# Side-chain changes in a minibinder for a HIT domain-containing protein

## The starting interface

The starting design is a 66-residue minibinder that lays a sheet of β-strands against its target, a HIT domain-containing protein, and extends a loop into an adjoining site.

Target sequence: MHWKENRIKSAKNDTIRMVIKELKGSYVVFGDVQFLPGYCVLLPKREVRLLNDLTLEERQDYLLDMSFVGDAMMKALKPTRVNYEILGNKDYFLHAHLFQRYEWEDESVRYMPVWAYDASNWSNEETAYDSDKHDEIRNKIKNELEQLYNI

Starting design: GIDIEIEIKYNEDDGILYIRIKIIIGKYVIDIQYLKKDSYDPPILSIKIYDKDKPGKFLLFIVILF

Computed backbone of the complex, before any changes:
């Protein structure tokens, strides 16, 4: 689990194909599956286990970044909403899942937490993140983030 | 009758372990799935029971994130 243990280092160095942008208090990266297009993970800039381990300033930056990524997602991909999930009971590294939810989702899962999606979706190579397939989504989200931060 | 379908995917290089056990009894399906992978996503165990003619309407649905 080398990359999982070095997630912040990977975001800084050379997982560029998954990294969308470095923000003030975070790195926003693609999730490795994209059956909900645009799924992102928000990483802190230092290794902490809990949101509550961040200093007040770090936490303010991280949480504001999370909301701005949500704003960018709403504009770029026009979902009906974004689900924000900070879990980590098993994975003792702070990260937030940001899932766009869409009106076209099947009725059996549309109103359920994303984890109700059939487990096979999470390993489906046809909907796995691919830098060529998802380049347009990457650019849309990145451009909206740049506008929100006036960059 | 009773039909049992088992699917196992294992890829050490990608860190994937996927196990699916389907037990089919008449029109009912008991669908058990476990997935663990080297990813930001947590491991998932799910158990679904449904009428095979109505696969989106679960009689029982349990999901556990690890």
């Amino acid at each position: 689990m080398h990359w999982k243990e070095n997630r912040i280092k990977s975001a800084k160095n050379d997982t560029i194909r998954m990294v969308i942008k470095e923000l003030k208090g975070s790195y926003v990266v693609f999730g490795d599956v994209q059956f909900l297009p645009g799924y992102c993970v928000l990483l802190p800039k230092r290794e902490v286990r809990l949101l509550n381990d961040l200093t007040l300033e770090e936490r303010q930056d991280y949480l504001l970044d999370m909301s701005f990524v949500g704003d960018a997602m709403m504009k770029a991909l026009k979902p009906t909403r974004v689900n924000y999930e900070i879990l980590g009971n098993k994975d003792y590294f702070l990260h937030a899942h940001l899932f766009q939810r869409y009106e076209w989702e099947d009725e059996s899962v549309r109103y359920m937490p994303v984890w109700a999606y059939d487990a096979s979706n999470w390993s489906n190579e046809e909907t796995a993140y691919d830098s060529d397939k998802h380049d347009e989504i990457r650019n849309k989200i990145k451009n909206e983030l740049e506008q929100l931060y006036n960059i | 009758g009773i039909d049992i379908e088992i699917e196992i995917k294992y890829n050490e290089d990608d860190g994937i372990l996927y196990i699916r056990i389907k037990i089919i009894i008449g029109k009912y399906v008991i669908d058990i799935q476990y997935l663990k992978k080297d990813s930001y996503d947590p491991p998932i165990l799910s158990i679904k029971i449904y009428d095979k003619d109505k696969p989106g309407k679960f009689l029982l649905f349990i999901v556990i994130l690890f």

All structures and effects on binding described here are a prediction model's estimates, plausible but unmeasured.

Binder strands 2 to 5 cover the target's partly helical stretch from Met112 to Ser123. Nonpolar side chains meet target Trp115 and Trp122, while the binder's Arg20, Gln33 and Lys48 surround target Asp118. At the end of strand 3, binder Lys37 pairs with target Asp32, and the following loop carries binder Tyr40 toward target Val41, Leu43 and His95.

Each variant is made from, and compared with, the template, meaning the best design so far. Residues belong to the binder unless marked as the target's.

## The Tyr40 loop and the sheet face

The first variant combines Y18H, K37E and D38N. In the template, Tyr18 rests on target Ala119 and Ser120, Lys37 engages target Asp32 and Trp122, and Asp38 meets target Met1 and Trp3. In predicted binding, the variant is far inferior to the template. It cannot be placed reliably on the target, so its contacts are unknown. Repulsion between Glu37 and target Asp32 is a plausible cause, although no change is tested alone.

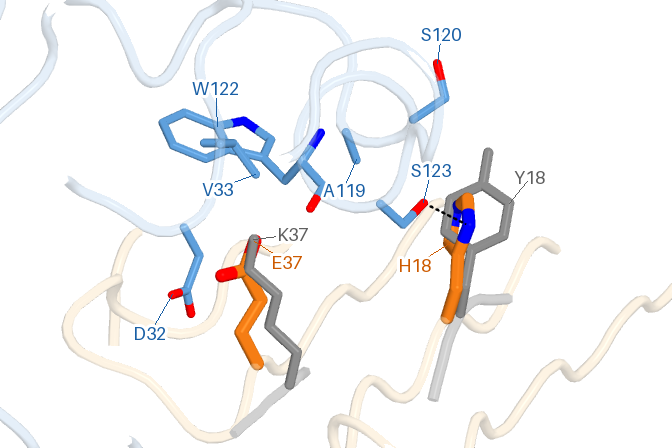
K37E and Y18H are shown near target Asp32, Ala119, Ser120 and Trp122, with old side chains in gray, new ones in orange and target residues in blue. Dashes in these pictures mark polar contacts in a single prediction; the text goes by what most predictions agree on, which may be fewer bonds.

L35T, D38L and Y40I together alter Leu35, which lies against target Trp122 and Ser123, Asp38 at the target's N-terminus, and Tyr40, whose partners include target Trp3, Val41 and Leu43. The predicted interface is much worse than the template's. No dependable binding position emerges. Shrinking Leu35 and Tyr40 may remove important packing, but the effects cannot be separated.

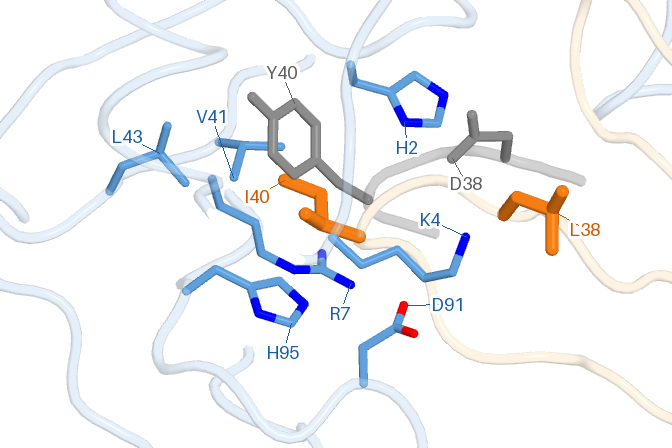
Y40I and D38L are shown with target His2, Arg7, Val41, Leu43 and His95.

S39D replaces a loop serine that hydrogen-bonds to target Asp32. The computed result is a large regression, with no well-defined complex. The change probably turns a hydrogen bond into repulsion between two carboxylates.

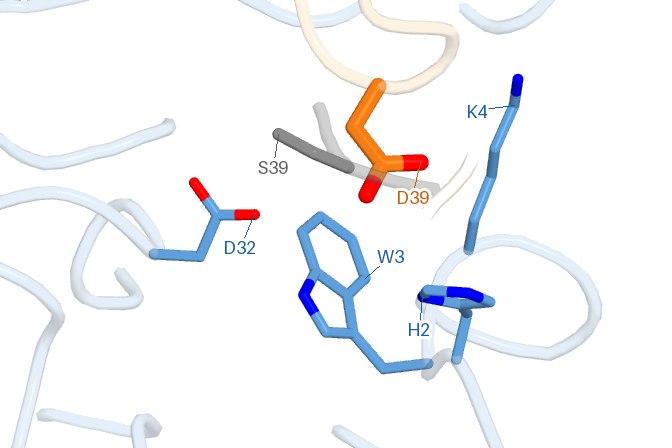
S39D is shown with target His2, Trp3, Lys4 and Asp32.

L65K changes a strand 5 leucine that sits against target Trp115. It is predicted to be strongly unfavorable, and the binder's placement becomes uncertain. A flexible, charged lysine likely covers the indole ring less well than leucine does.

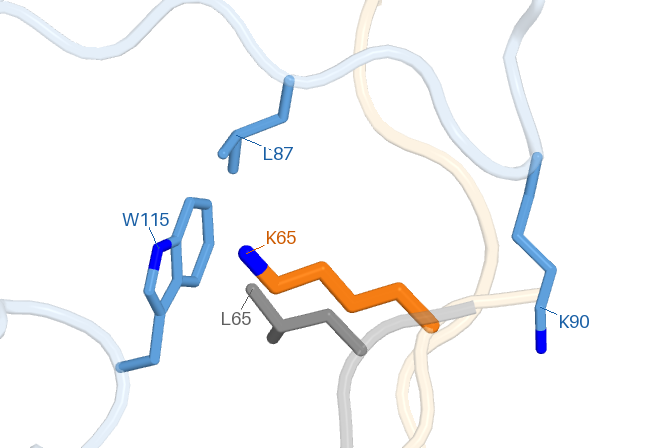
L65K is shown with target Leu87, Lys90 and Trp115.

## The edge near target Glu125

D14R reverses the charge of a loop residue that has no persistent contact with the target. The complex is expected to form more readily, and D14R enters the template. Arg14 hydrogen-bonds to the backbone of target Ser123 and lies along target Glu125, which also gains a hydrogen bond from Asn11. A long, positive side chain presumably suits this acidic edge better than a short, negative one.

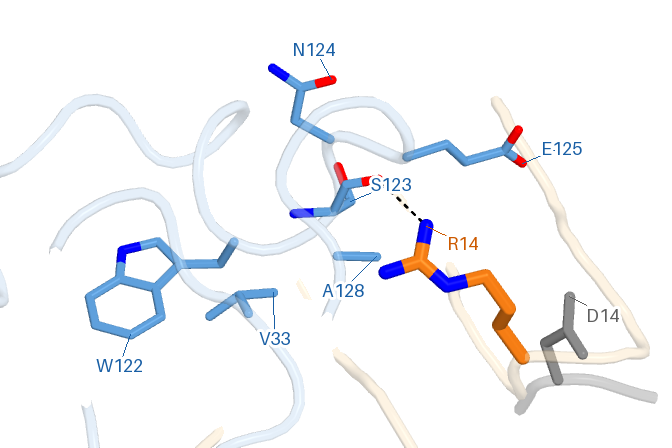
D14R is shown with target Trp122, Ser123, Asn124 and Glu125.

## Strand 4 and the preceding loop

I44N puts a polar amide in place of an isoleucine that contacts target Trp122 in the current template. The change reduces predicted binding. Asn44 only grazes target Lys90, and although Phe66 gains a backbone hydrogen bond to that residue, Arg14 loses its bond to target Ser123. The site, beside the target's tryptophans, appears to prefer a nonpolar side chain.

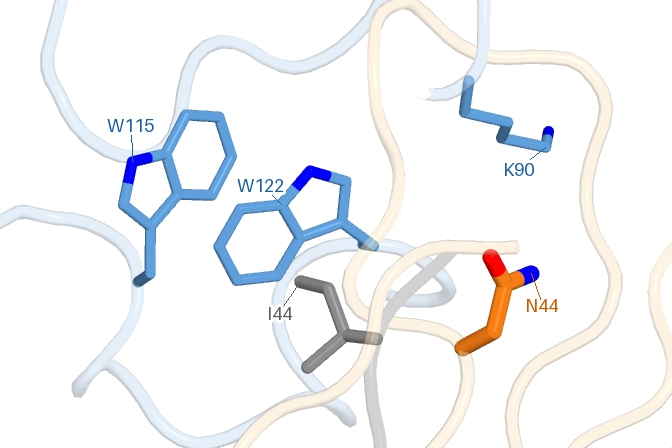
I44N is shown with target Lys90, Trp115 and Trp122.

D38Y, Y40S and G56Q all fall in loops. In this template Asp38 and Gly56 make no consistent target contact, whereas Tyr40 meets target Val41, Leu43 and His95. As modelled, the variant is a much poorer binder and finds no settled position. Both variants that replace Tyr40 share this result, which suggests that its ring anchors the loop, though both also alter Asp38 and another residue.

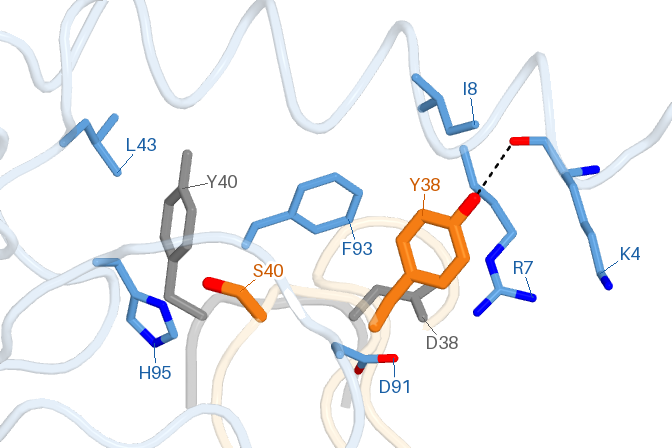
Y40S and D38Y are shown with target Lys4, Arg7, Leu43, Phe93 and His95.

P43N replaces a proline at the start of strand 4 that has no lasting contact with the target. The predicted interface is better than the template's, and P43N is carried forward with D14R. Asn43 merely brushes target Lys90. Elsewhere, Arg20 regains its salt bridge to target Asp118 and Gln33 its hydrogen bond to the backbone of target Ser120, while Lys37 loses its packing against target Trp122. Direct contacts do not explain the gain; removing proline's backbone constraint may let the sheet settle better.

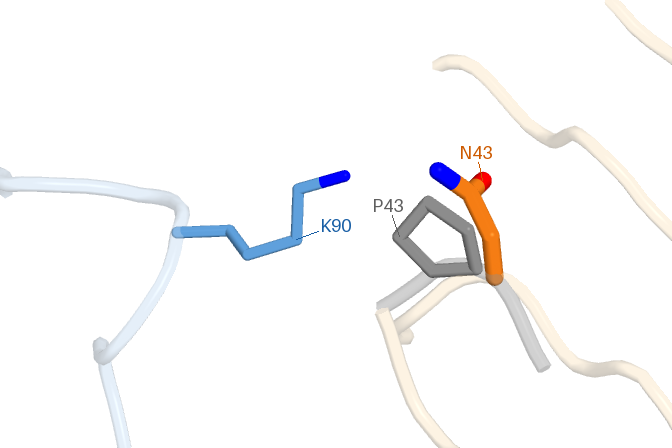
P43N is shown beside target Lys90.

## Strand 3 and its neighbors

K37I, S39W and L65V come together. In the template, Lys37 forms a salt bridge with target Asp32 and a hydrogen bond to the backbone of target Trp122, Ser39 lightly contacts target Lys4 and Asp32, and Leu65 covers target Trp115. The prediction is a large step back. Ile37 loses both of lysine's links, instead resting on target Trp122 and bonding through its backbone to target Lys90. Trp39 makes little contact, and Val65 still reaches target Trp115. Arg14 now pairs with target Asp32 and Glu125, while Arg20 loses target Asp118. The interface seems to shift, and no single change can be blamed.

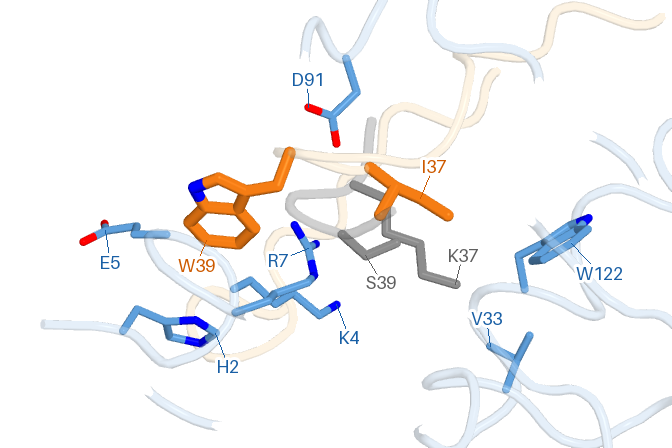
K37I and S39W are shown with target Lys4, Arg7, Asp91 and Trp122.

Q33R alters a glutamine that touches target Ala119 and hydrogen-bonds to target Asp118 and the backbone of target Ser120. The computed effect is highly unfavorable. Arg33 forms a salt bridge with target Asp118 and a hydrogen bond to target Ser120, but Arg20 loses its own salt bridge. With Arg20 and Lys48 already present, another bulky cation probably competes for the same carboxylate.

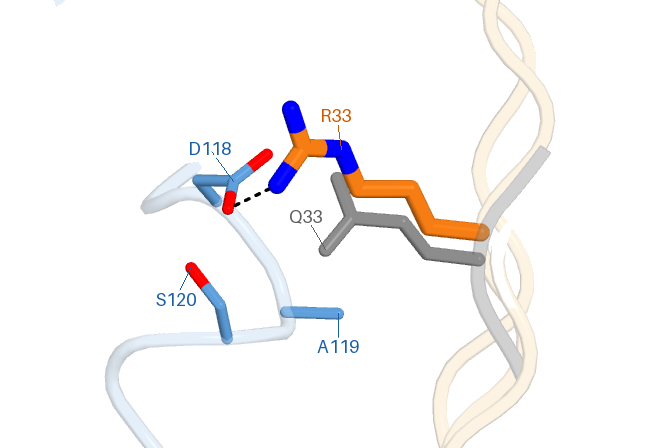
Q33R is shown with target Asp118, Ala119 and Ser120.

## Around target Trp115 and Trp122

R14K, D41I and F61I span the interface. Arg14 contacts target Ser123 and Glu125, and Phe61 rests on target Ala116. Asp41 hydrogen-bonds to target Tyr39 and touches target Trp122, close to the like charge of target Asp32. With these changes the complex is expected to form far more readily, and all three join Asn43 in the template.

Ile41 lies against target Trp115 and Trp122, and its backbone hydrogen-bonds to target Lys90. Lys14 forms a salt bridge with target Glu125, and Ile61 reaches target Met112 as well as Ala116. Exchanging a repelled carboxylate for nonpolar packing at position 41 is an attractive explanation, but its share of the gain is not isolated.

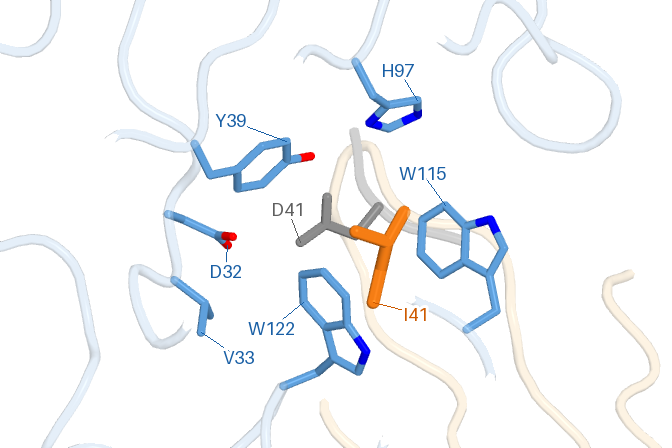
D41I is shown with target Asp32, Tyr39, Trp115 and Trp122.

I44F enlarges an isoleucine that now only skims target Trp115, Ala119 and Trp122. Modelled binding falls relative to the template, even though Phe44 makes fuller contact with target Ala119 and Trp122. The contacts do not account for the loss. Taken with I44N, it suggests that the position suits a nonpolar side chain of moderate size.

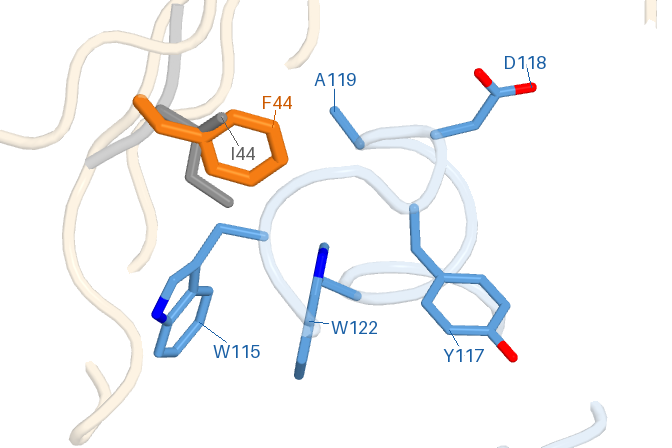
I44F is shown with target Trp115, Ala119 and Trp122.

L65F substitutes an aromatic ring for the leucine on target Trp115. The resulting binder is predicted to be far inferior to the template. Phe65 still contacts that tryptophan, so the cause is not evident. Since lysine also fares badly here, as does the variant containing valine, leucine's shape may matter along with its hydrophobicity.

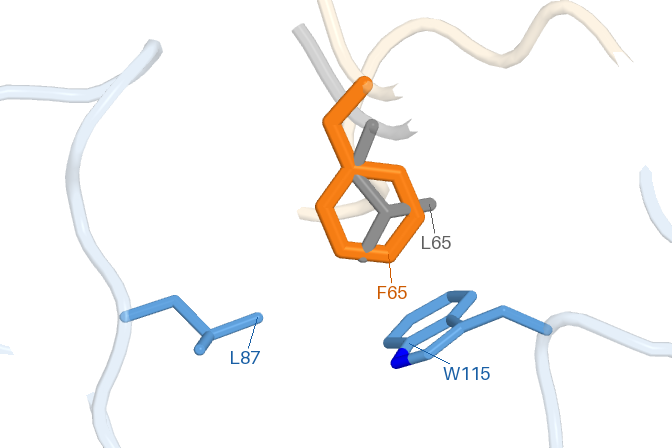
L65F is shown with target Leu87 and Trp115.

## Around target Asp118

D31V, K48R and I61F are made together. Asp31 sits near the like-charged target Asp118, Lys48 pairs with that aspartate and hydrogen-bonds to the backbone of target Ala116, and Ile61 covers target Met112 and Ala116. The computed interface is worse than the template's. Val31 has no regular target contact, Arg48 keeps only the hydrogen bond, and Phe61 no longer reaches target Met112. Arg20 also loses its salt bridge. These losses may outweigh any relief of charge repulsion, though the individual effects are unresolved.

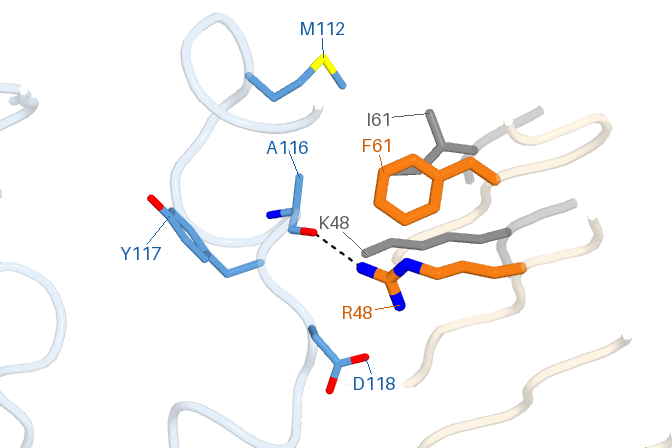
K48R and I61F are shown with target Met112, Ala116, Tyr117 and Asp118.

K48E reverses the charge of the same lysine, the partner of target Ala116 and Asp118. The predicted result is a marked regression. Glu48 makes neither the salt bridge nor the hydrogen bond and scarcely reaches target Ala116. It probably repels target Asp118, and both variants at this position are consistent with a need for the ion pair.

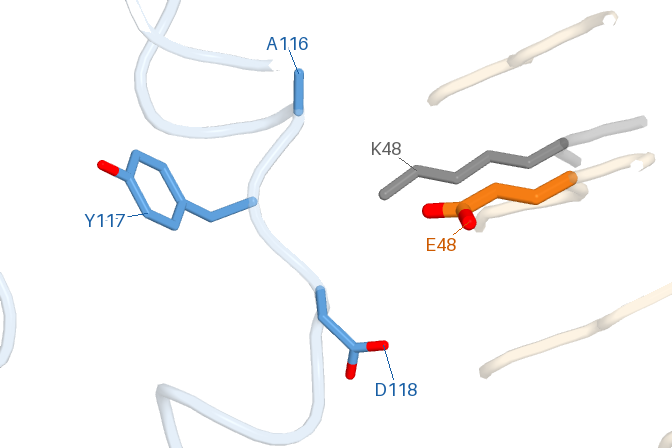
K48E is shown with target Ala116, Tyr117 and Asp118.

## The flanks of the sheet

Y18N shortens the strand 2 tyrosine that lies over target Ala119 and Ser120. The modelled effect is unfavorable. Asn18 gives up that packing for a hydrogen bond to target Ser123, and Lys48 loses its salt bridge with target Asp118. The broad ring likely seats the sheet on this helical surface better than a small amide can.

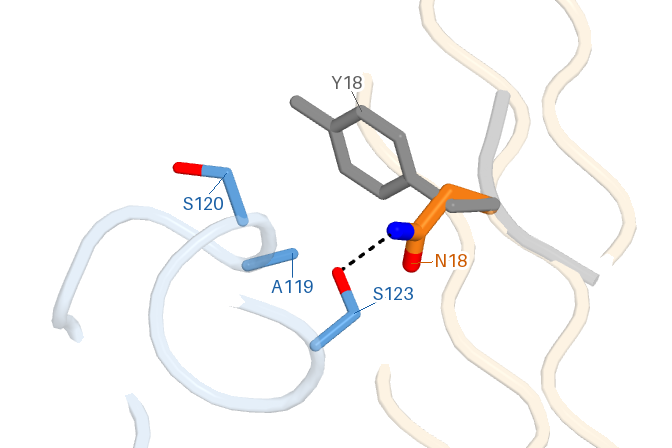
Y18N is shown with target Ala119, Ser120 and Ser123.

F58I replaces a loop phenylalanine that leans on target Ser108. The complex is expected to form less readily. Ile58 makes only marginal contact with that serine, and Ile61 loses target Met112. The longer reach of the ring may help hold this edge in place.

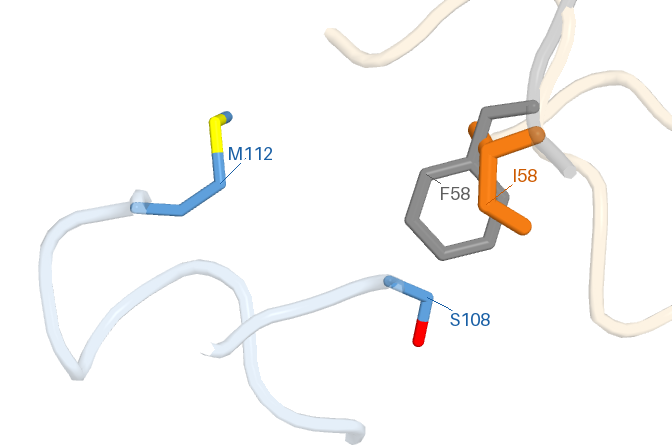
F58I is shown with target Ser108 and Met112.

## The interface as a whole

The best design overall is the R14K, D41I and F61I variant. It differs from the start by D14K, D41I, P43N and F61I, and is predicted to bind far better, with a confidently modelled interface.

Final design: GIDIEIEIKYNEDKGILYIRIKIIIGKYVIDIQYLKKDSYIPNILSIKIYDKDKPGKFLLIIVILF

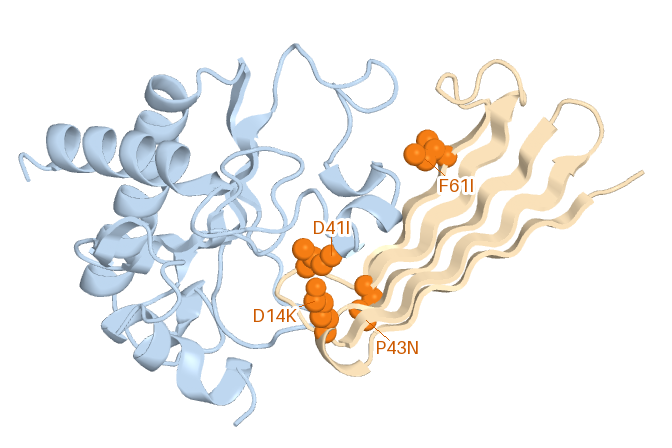
The whole final complex is shown with the target in pale blue, the binder in pale orange and the side chains that differ from the start as orange spheres.

The predictions favor a binder that covers target Trp115 and Trp122 with aliphatic side chains, here Leu35, Ile41, Pro42, Val63 and Leu65, with Ile44 alongside and Ile61 on target Met112 and Ala116. They favor aromatic rings around this patch: Tyr18 over target Ala119 and Ser120, Phe58 at target Ser108 and, judging only from combined changes, Tyr40 against target Val41, Leu43 and His95.

The target's acidic residues are best matched, in these models, by well-placed positive partners: Lys37 for target Asp32, lysine or arginine at position 14 for target Glu125, and Arg20 and Lys48 for target Asp118, supported by a neutral Gln33. Asparagine is preferred to proline at position 43.

The predictions disfavor acids at positions 39 and 48, and probably at 14, 37 and 41. They also argue against arginine at 33, asparagine or phenylalanine at 44, lysine or phenylalanine at 65, and smaller replacements for the aromatic rings at 18 and 58, and probably 40.